A minibinder against a Sulfolobaceae thioesterase domain

The target is a thioesterase domain-containing protein from the archaeal family Sulfolobaceae. The site spans several strands, a positively charged loop and a neighbouring helical surface.

Target sequence: MSVTQQDLITYIESHPMSKLLELKVEEITEDRVVVKFPFKELISIPGDMVHGGISMYVLDTVCWSVARLVSDTQVLTLELKFSFLEPLKGKEFRVIGKILKKGKRTIFAEGEIYNDKGKLCVKALGTFMKVN

Starting binder, 77 residues: SELEDFIKKGIEEIKEVAPDFGNALEDFLKDVIENPDDESEQLLQTLKRVVEKFEADPELFAFLYHIHIYFFDFDFN

The two are predicted to dock like this:
Amino acid sequence: MSVTQQDLITYIESHPMSKLLELKVEEITEDRVVVKFPFKELISIPGDMVHGGISMYVLDTVCWSVARLVSDTQVLTLELKFSFLEPLKGKEFRVIGKILKKGKRTIFAEGEIYNDKGKLCVKALGTFMKVN
Amino acid sequence: SELEDFIKKGIEEIKEVAPDFGNALEDFLKDVIENPDDESEQLLQTLKRVVEKFEADPELFAFLYHIHIYFFDFDFN
Repeated sequence: MSVTQQDLITYIESHPMSKLLELKVEEITEDRVVVKFPFKELISIPGDMVHGGISMYVLDTVCWSVARLVSDTQVLTLELKFSFLEPLKGKEFRVIGKILKKGKRTIFAEGEIYNDKGKLCVKALGTFMKVN
Repeated sequence: SELEDFIKKGIEEIKEVAPDFGNALEDFLKDVIENPDDESEQLLQTLKRVVEKFEADPELFAFLYHIHIYFFDFDFN
């Protein structure tokens, strides 16, 4: 069963972790999901950097969400690979998930986190299994 | 094959701690084996990595599965 854009907004924003992070949907298109979240000391490590685990959570969220958006069935994460390119520092962060490929049994998506100066800080590549 | 047997054994172990995910992996593997195409080898290697990650740290794997339970049960019926 396909999901609507509003269903995804509700899914993303109502999760307890998303409420803690103040994660908000900025945009959903046919093959892209964009969310934002602010810096908070609660999610930081020394040096005013966002904890890598938070980066992994938000990337999983947008990658899964865009994969679910384009799928006619439920999807499950098979694998996510993260590249931490720069320390994630700033006041607000933008997370972009987009489709790379729709396969027969799988969906491939990528996620990116940008700081508030527009620099790419973290990249993810995800493989999602379609479930009947 | 040795690869398929490794994956099957690992999926049975995954089913012990994450039954719904393990059952989905089993059905997925069965389809990949029974209906081979040009993606099949890549998918078998992906499943191998899933099993290897499980076997490296089953408690971490079970924790990550628990986090994903909300995603797995995501249904608007």

At the outset, binder helices 2 and 3 cover target strand residues L76, L78, E79 and M129, acidic side chains pair with target K101 and R105, and helix 4 rests on target Y11. All structures and outcomes here are computed predictions, and none is measured in an experiment. Substitutions always refer to the binder.

1. F28I/E39Q scores below the starting design. Binder F28 had lain against target L78, R105, T106 and M129, and E39 had paired with target K101. The variant cannot be placed reliably, so either the smaller side chain or the lost charge may be responsible.

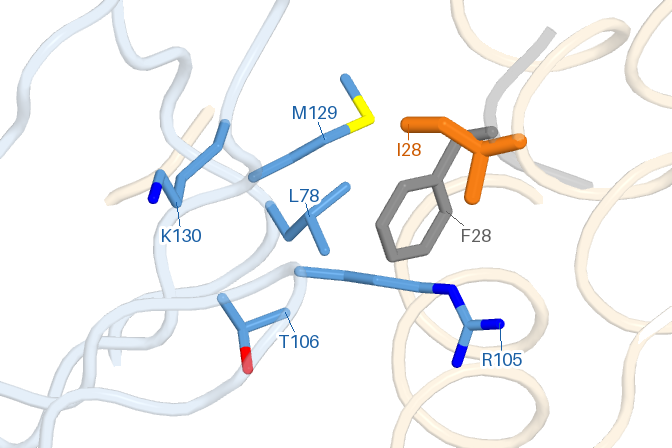
F28I on the earlier pose near target L78, R105, T106 and M129, with the old side chain gray, the new one orange and target residues blue. Dashes in these pictures mark polar contacts in a single prediction; the text counts only contacts that most of the models share.

2. F71Y/F74N scores level with the start. Both phenylalanines had touched target Y11; now Y71 leans on target H15 and N74 finds no lasting partner. Those original contacts seem dispensable at this stage.

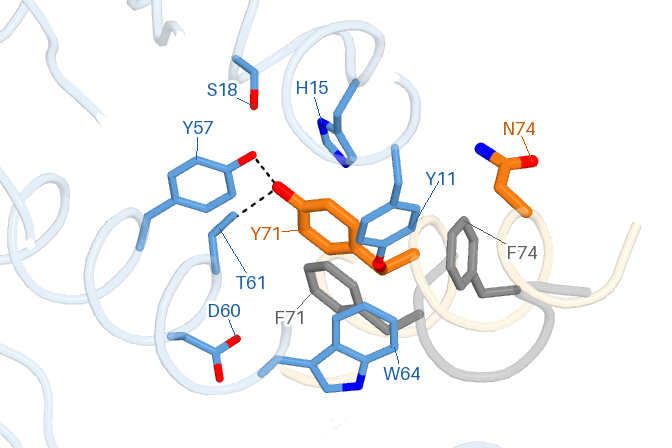
F71Y/F74N near target Y11, H15 and W64.

3. L47Q/F74W also matches the start. Tryptophan keeps the aromatic contact with target Y11, and position 47 only grazes target L78 with either side chain.

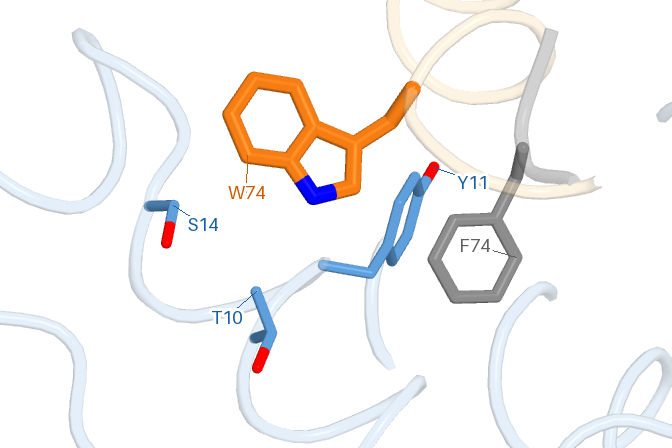
F74W near target T10, Y11 and S14, with the old binder overlaid on the new pose.

4. D31P/E39R makes no appreciable difference. The salt bridges from these positions to target R105 and K101 disappear, while the binder shifts and R39 settles against target F108, perhaps compensating.

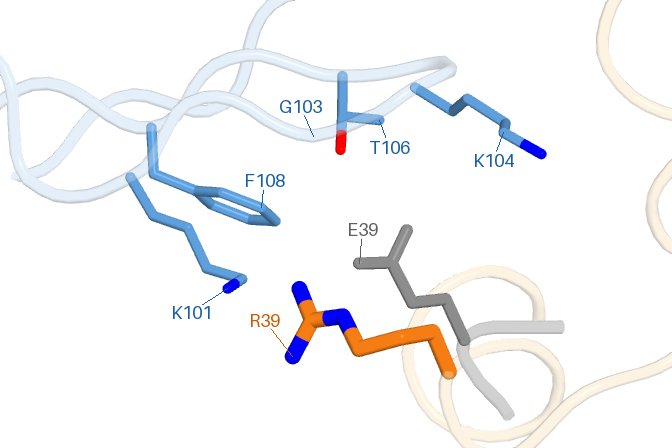
E39R beside target K101, K104 and F108.

5. F21Y/Y65R scores above the start and becomes the best design so far. In a shifted pose, Y21 keeps the contact with target L76, reaches M129 and hydrogen-bonds to the backbone of T77. Tyrosine suits a strand surface where hydrophobic side chains flank an accessible backbone. Position 65 has no stable contact before or after, which points to Y21, though the substitutions are not separated.

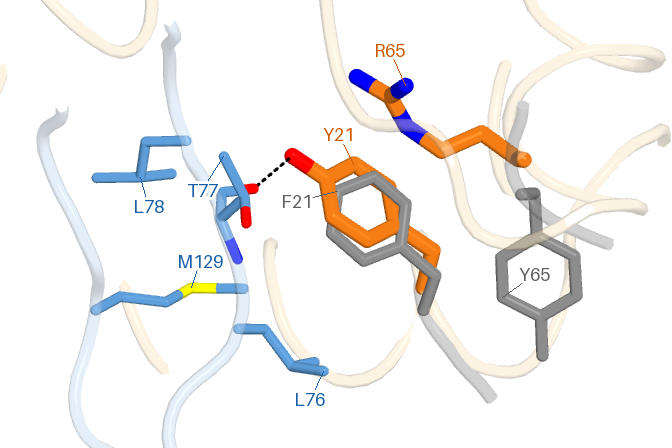
F21Y/Y65R with target L76, T77, L78 and M129.

6. T46I/F74D scores about the same as the best design so far and is not kept. Isoleucine touches target L78 and E79 just as threonine did, and position 74 is now disengaged with either residue.

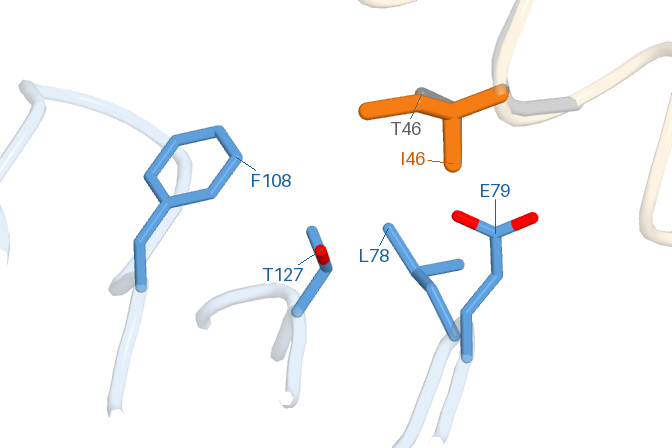
T46I near target L78, E79 and F108.

7. T46I/F72I/D75F scores above the best design so far, and all three carry forward. Previously idle positions join the interface: I72 meets target Y11, W64 and Q74, and F75 meets target T10 and Y11. I46 also reaches target F108. Since T46I brought no gain in step 6, the new hydrophobic cover from helix 4 is the likelier cause.

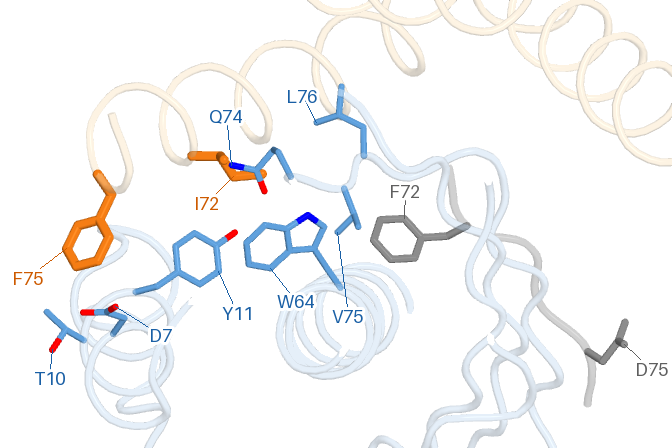
F72I/D75F near target T10, Y11, W64 and Q74, with the old binder overlaid on the new pose.

8. With L25M/L43A the design scores level, and neither is adopted. Methionine takes over leucine's contact with target M129, while alanine falls short of target T106. Binder F28 loses some packing, possibly offset by new contacts from Q42 to target F108 and from F75 to target S14.

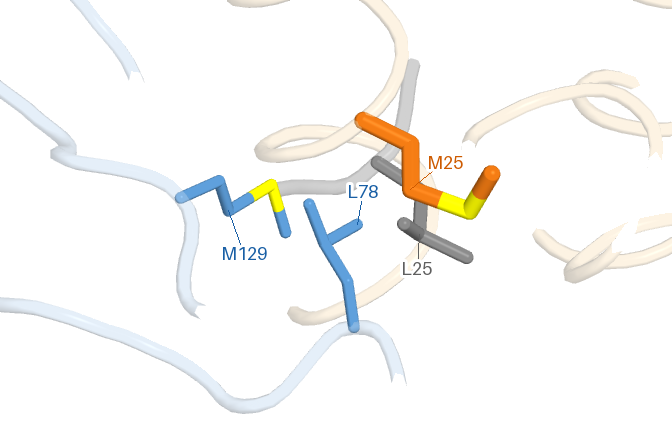
L25M beside target L78 and M129.

9. Y21T/Q42M scores below the best design so far. Threonine gives up the ring's packing against target L76 and M129 and its hydrogen bond to T77. M42 gains a closer contact with target F108, but binder I46 loses its own there. Removing the tyrosine is probably the main cost.

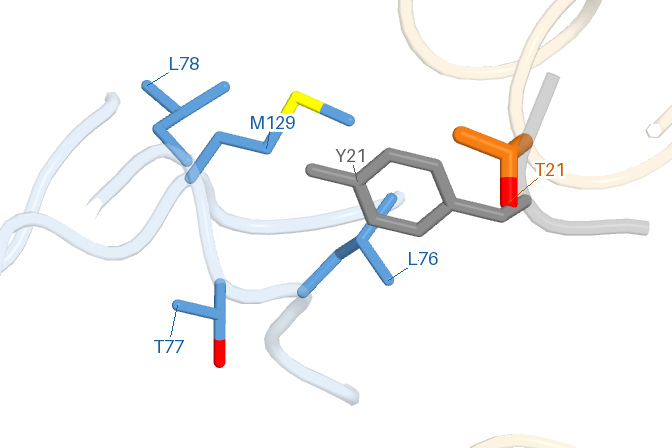
Y21T with target L76, T77 and M129.

10. E52Q/E55Q/F71Y comes out even and is set aside. Positions 52 and 55 stay out of the interface. Y71 retains the packing against target Y11 and H15 and adds hydrogen bonds to their backbones, while binder I72 slips off Y11. New hydrogen bonds evidently do not guarantee a gain.

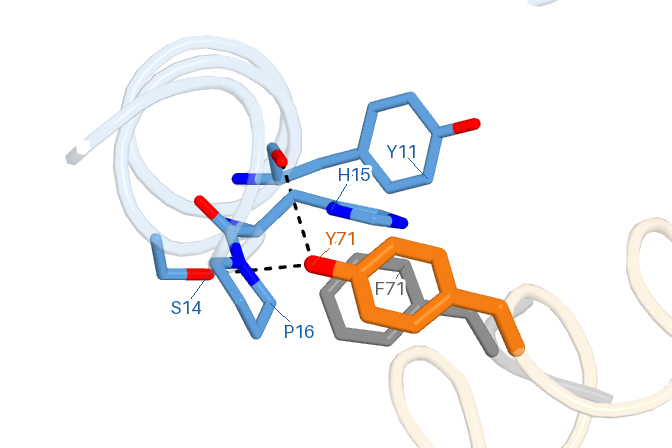
F71Y near target Y11, S14 and H15.

11. E39R/F76K scores below the best design so far. R39 brings a positive charge close to target K101, and K76 abandons the hydrophobic patch of target V3, Y11 and W64 that phenylalanine covered. E39R was tolerated in step 4, albeit in another setting, so the lost ring is the stronger suspect.

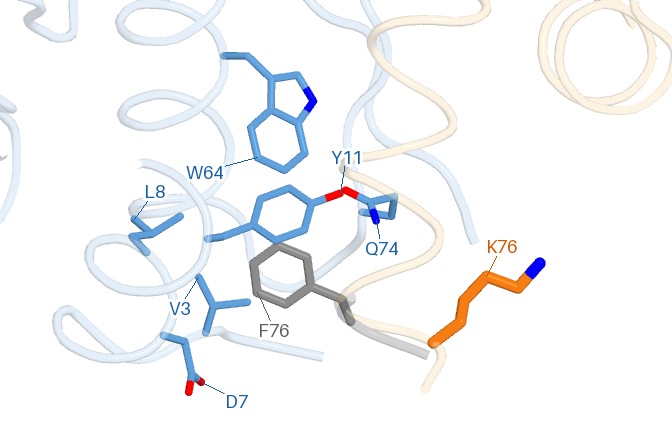
F76K near target V3, Y11 and W64.

12. L25D/D37P/L43I scores far below the best design so far. No dependable pose emerges, leaving only the old contacts to reason from. Aspartate puts a charge where L25 met target M129, proline removes a salt bridge to target R105, and isoleucine reshapes the side chain facing target T106. Any of these could contribute.

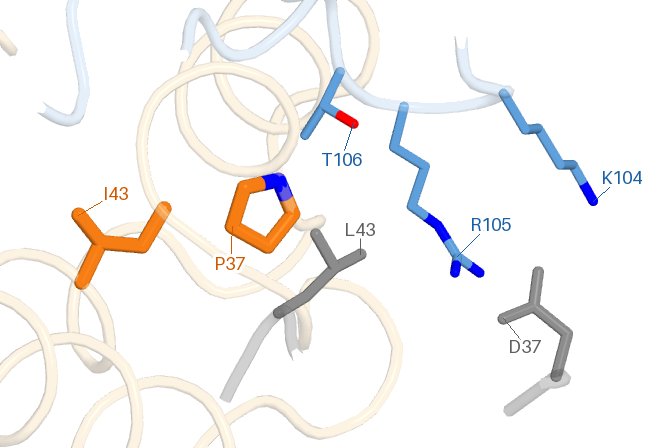
D37P/L43I on the earlier pose near target K104, R105 and T106.

13. L43D/I69L scores above the best design so far and replaces it. Position 43 trades packing against target T106 for a salt bridge to R105. Nearby, binder D37 now pairs with target K104, and binder E39 hydrogen-bonds to that lysine's backbone. L69 touches target L76 as isoleucine did, so a better charge match with the basic loop is the plausible explanation.

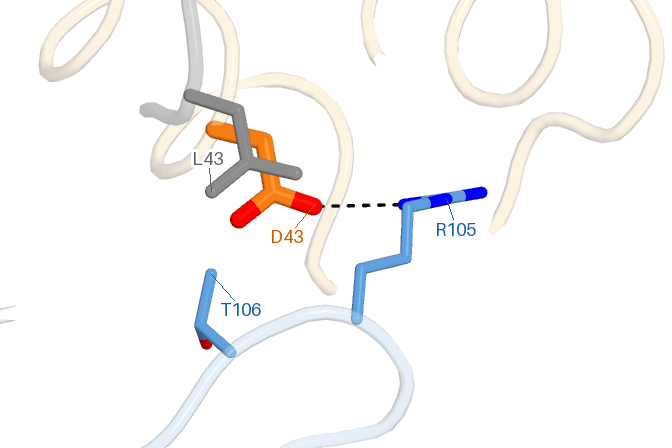
L43D beside target R105 and T106.

14. K53Q/H66N/F71Y scores above the step 13 design and is kept. Y71 adds a hydrogen bond to the backbone of target Y11, and binder H68 also bonds to Y11. Q53 only brushes target L78 and E79, and N66 has no consistent partner. The polar contacts around Y11 may help, but variants with F71Y were neutral in steps 2 and 10, so tyrosine cannot take sole credit.

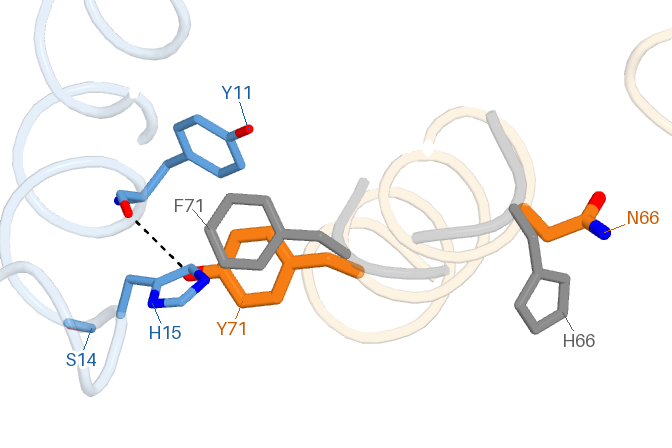
F71Y/H66N with target Y11, S14 and H15.

15. H68F/F75Y scores below the best design so far. F68 still lies against target W64 but cannot hydrogen-bond to Y11. Y75 leaves target T10 and bonds to the backbones of S14 and H15. The new bonds apparently fail to repay what is lost.

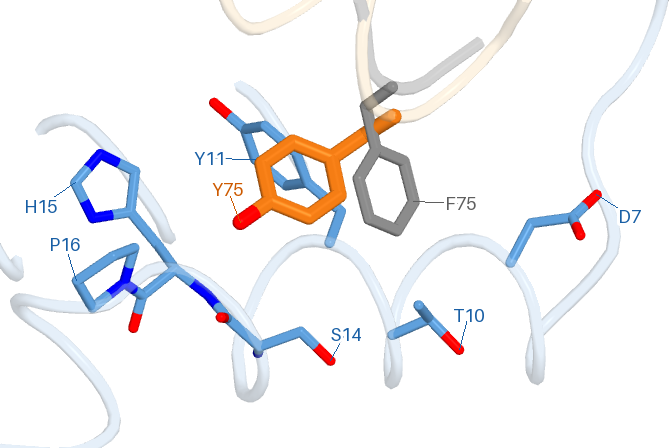
F75Y near target T10, Y11, S14 and H15.

16. With Y21F/I46V/Y71F, the variant scores below the best design so far. Removing the tyrosine hydroxyls eliminates their hydrogen bonds to the backbones of target T77 and Y11, and the shorter V46 no longer reaches target F108. This fits steps 5, 7 and 14 without showing which loss matters most.

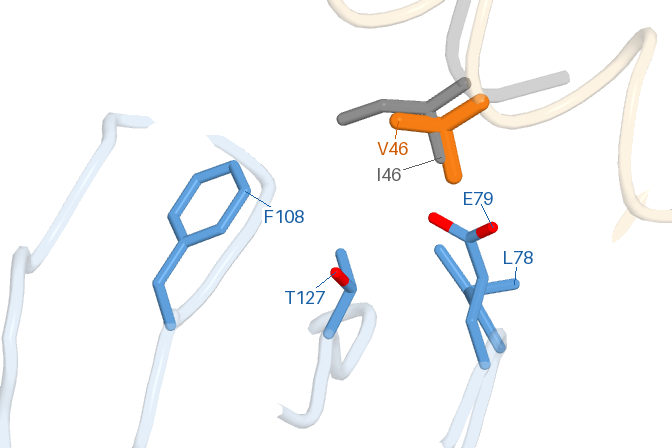
I46V near target L78, E79, F108 and T127.

The best design overall comes from step 14 and scores far above the start, with a confidently predicted interface. It carries F21Y/L43D/T46I/K53Q/Y65R/H66N/I69L/F71Y/F72I/D75F.

Final sequence: SELEDFIKKGIEEIKEVAPDYGNALEDFLKDVIENPDDESEQDLQILKRVVEQFEADPELFAFLRNIHLYYIDFFFN

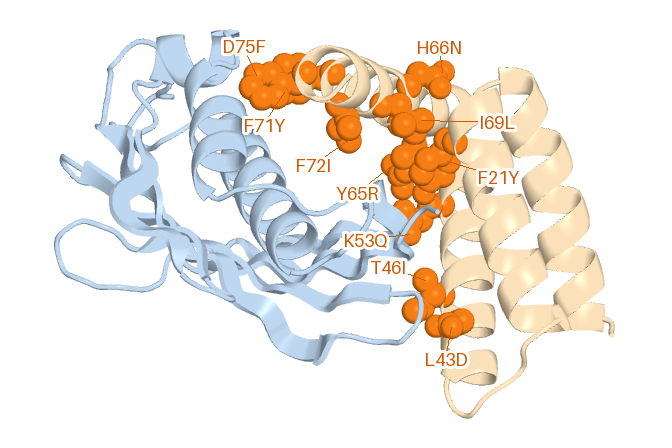
The final complex, with the target pale blue, the binder pale orange and side chains that differ from the start as orange spheres.

Over the target's strands, the predictions favor hydrophobic cover combined with hydrogen bonds to the backbone. Binder Y21 supplies both, at target L76, M129 and T77. Binder L25, F28, I46, V50 and L69 complete the cover, while R65 bonds to the backbone of target L78 and R49 pairs with target E79. At the target's K104 and R105 loop, they favor acidic side chains, here binder D31, D37, E39 and D43.

Around target Y11 and W64, they favor large hydrophobic residues at binder positions 72, 75 and 76, with rings capable of hydrogen bonding at 68 and 71. Binder position 74 tolerates varied chemistry. Although these lessons rest on grouped substitutions, the predictions argue against shrinking the aromatics at 21 and 28, placing charges at 25 or 76, and stripping the hydrogen-bonding groups from 21, 68 and 71.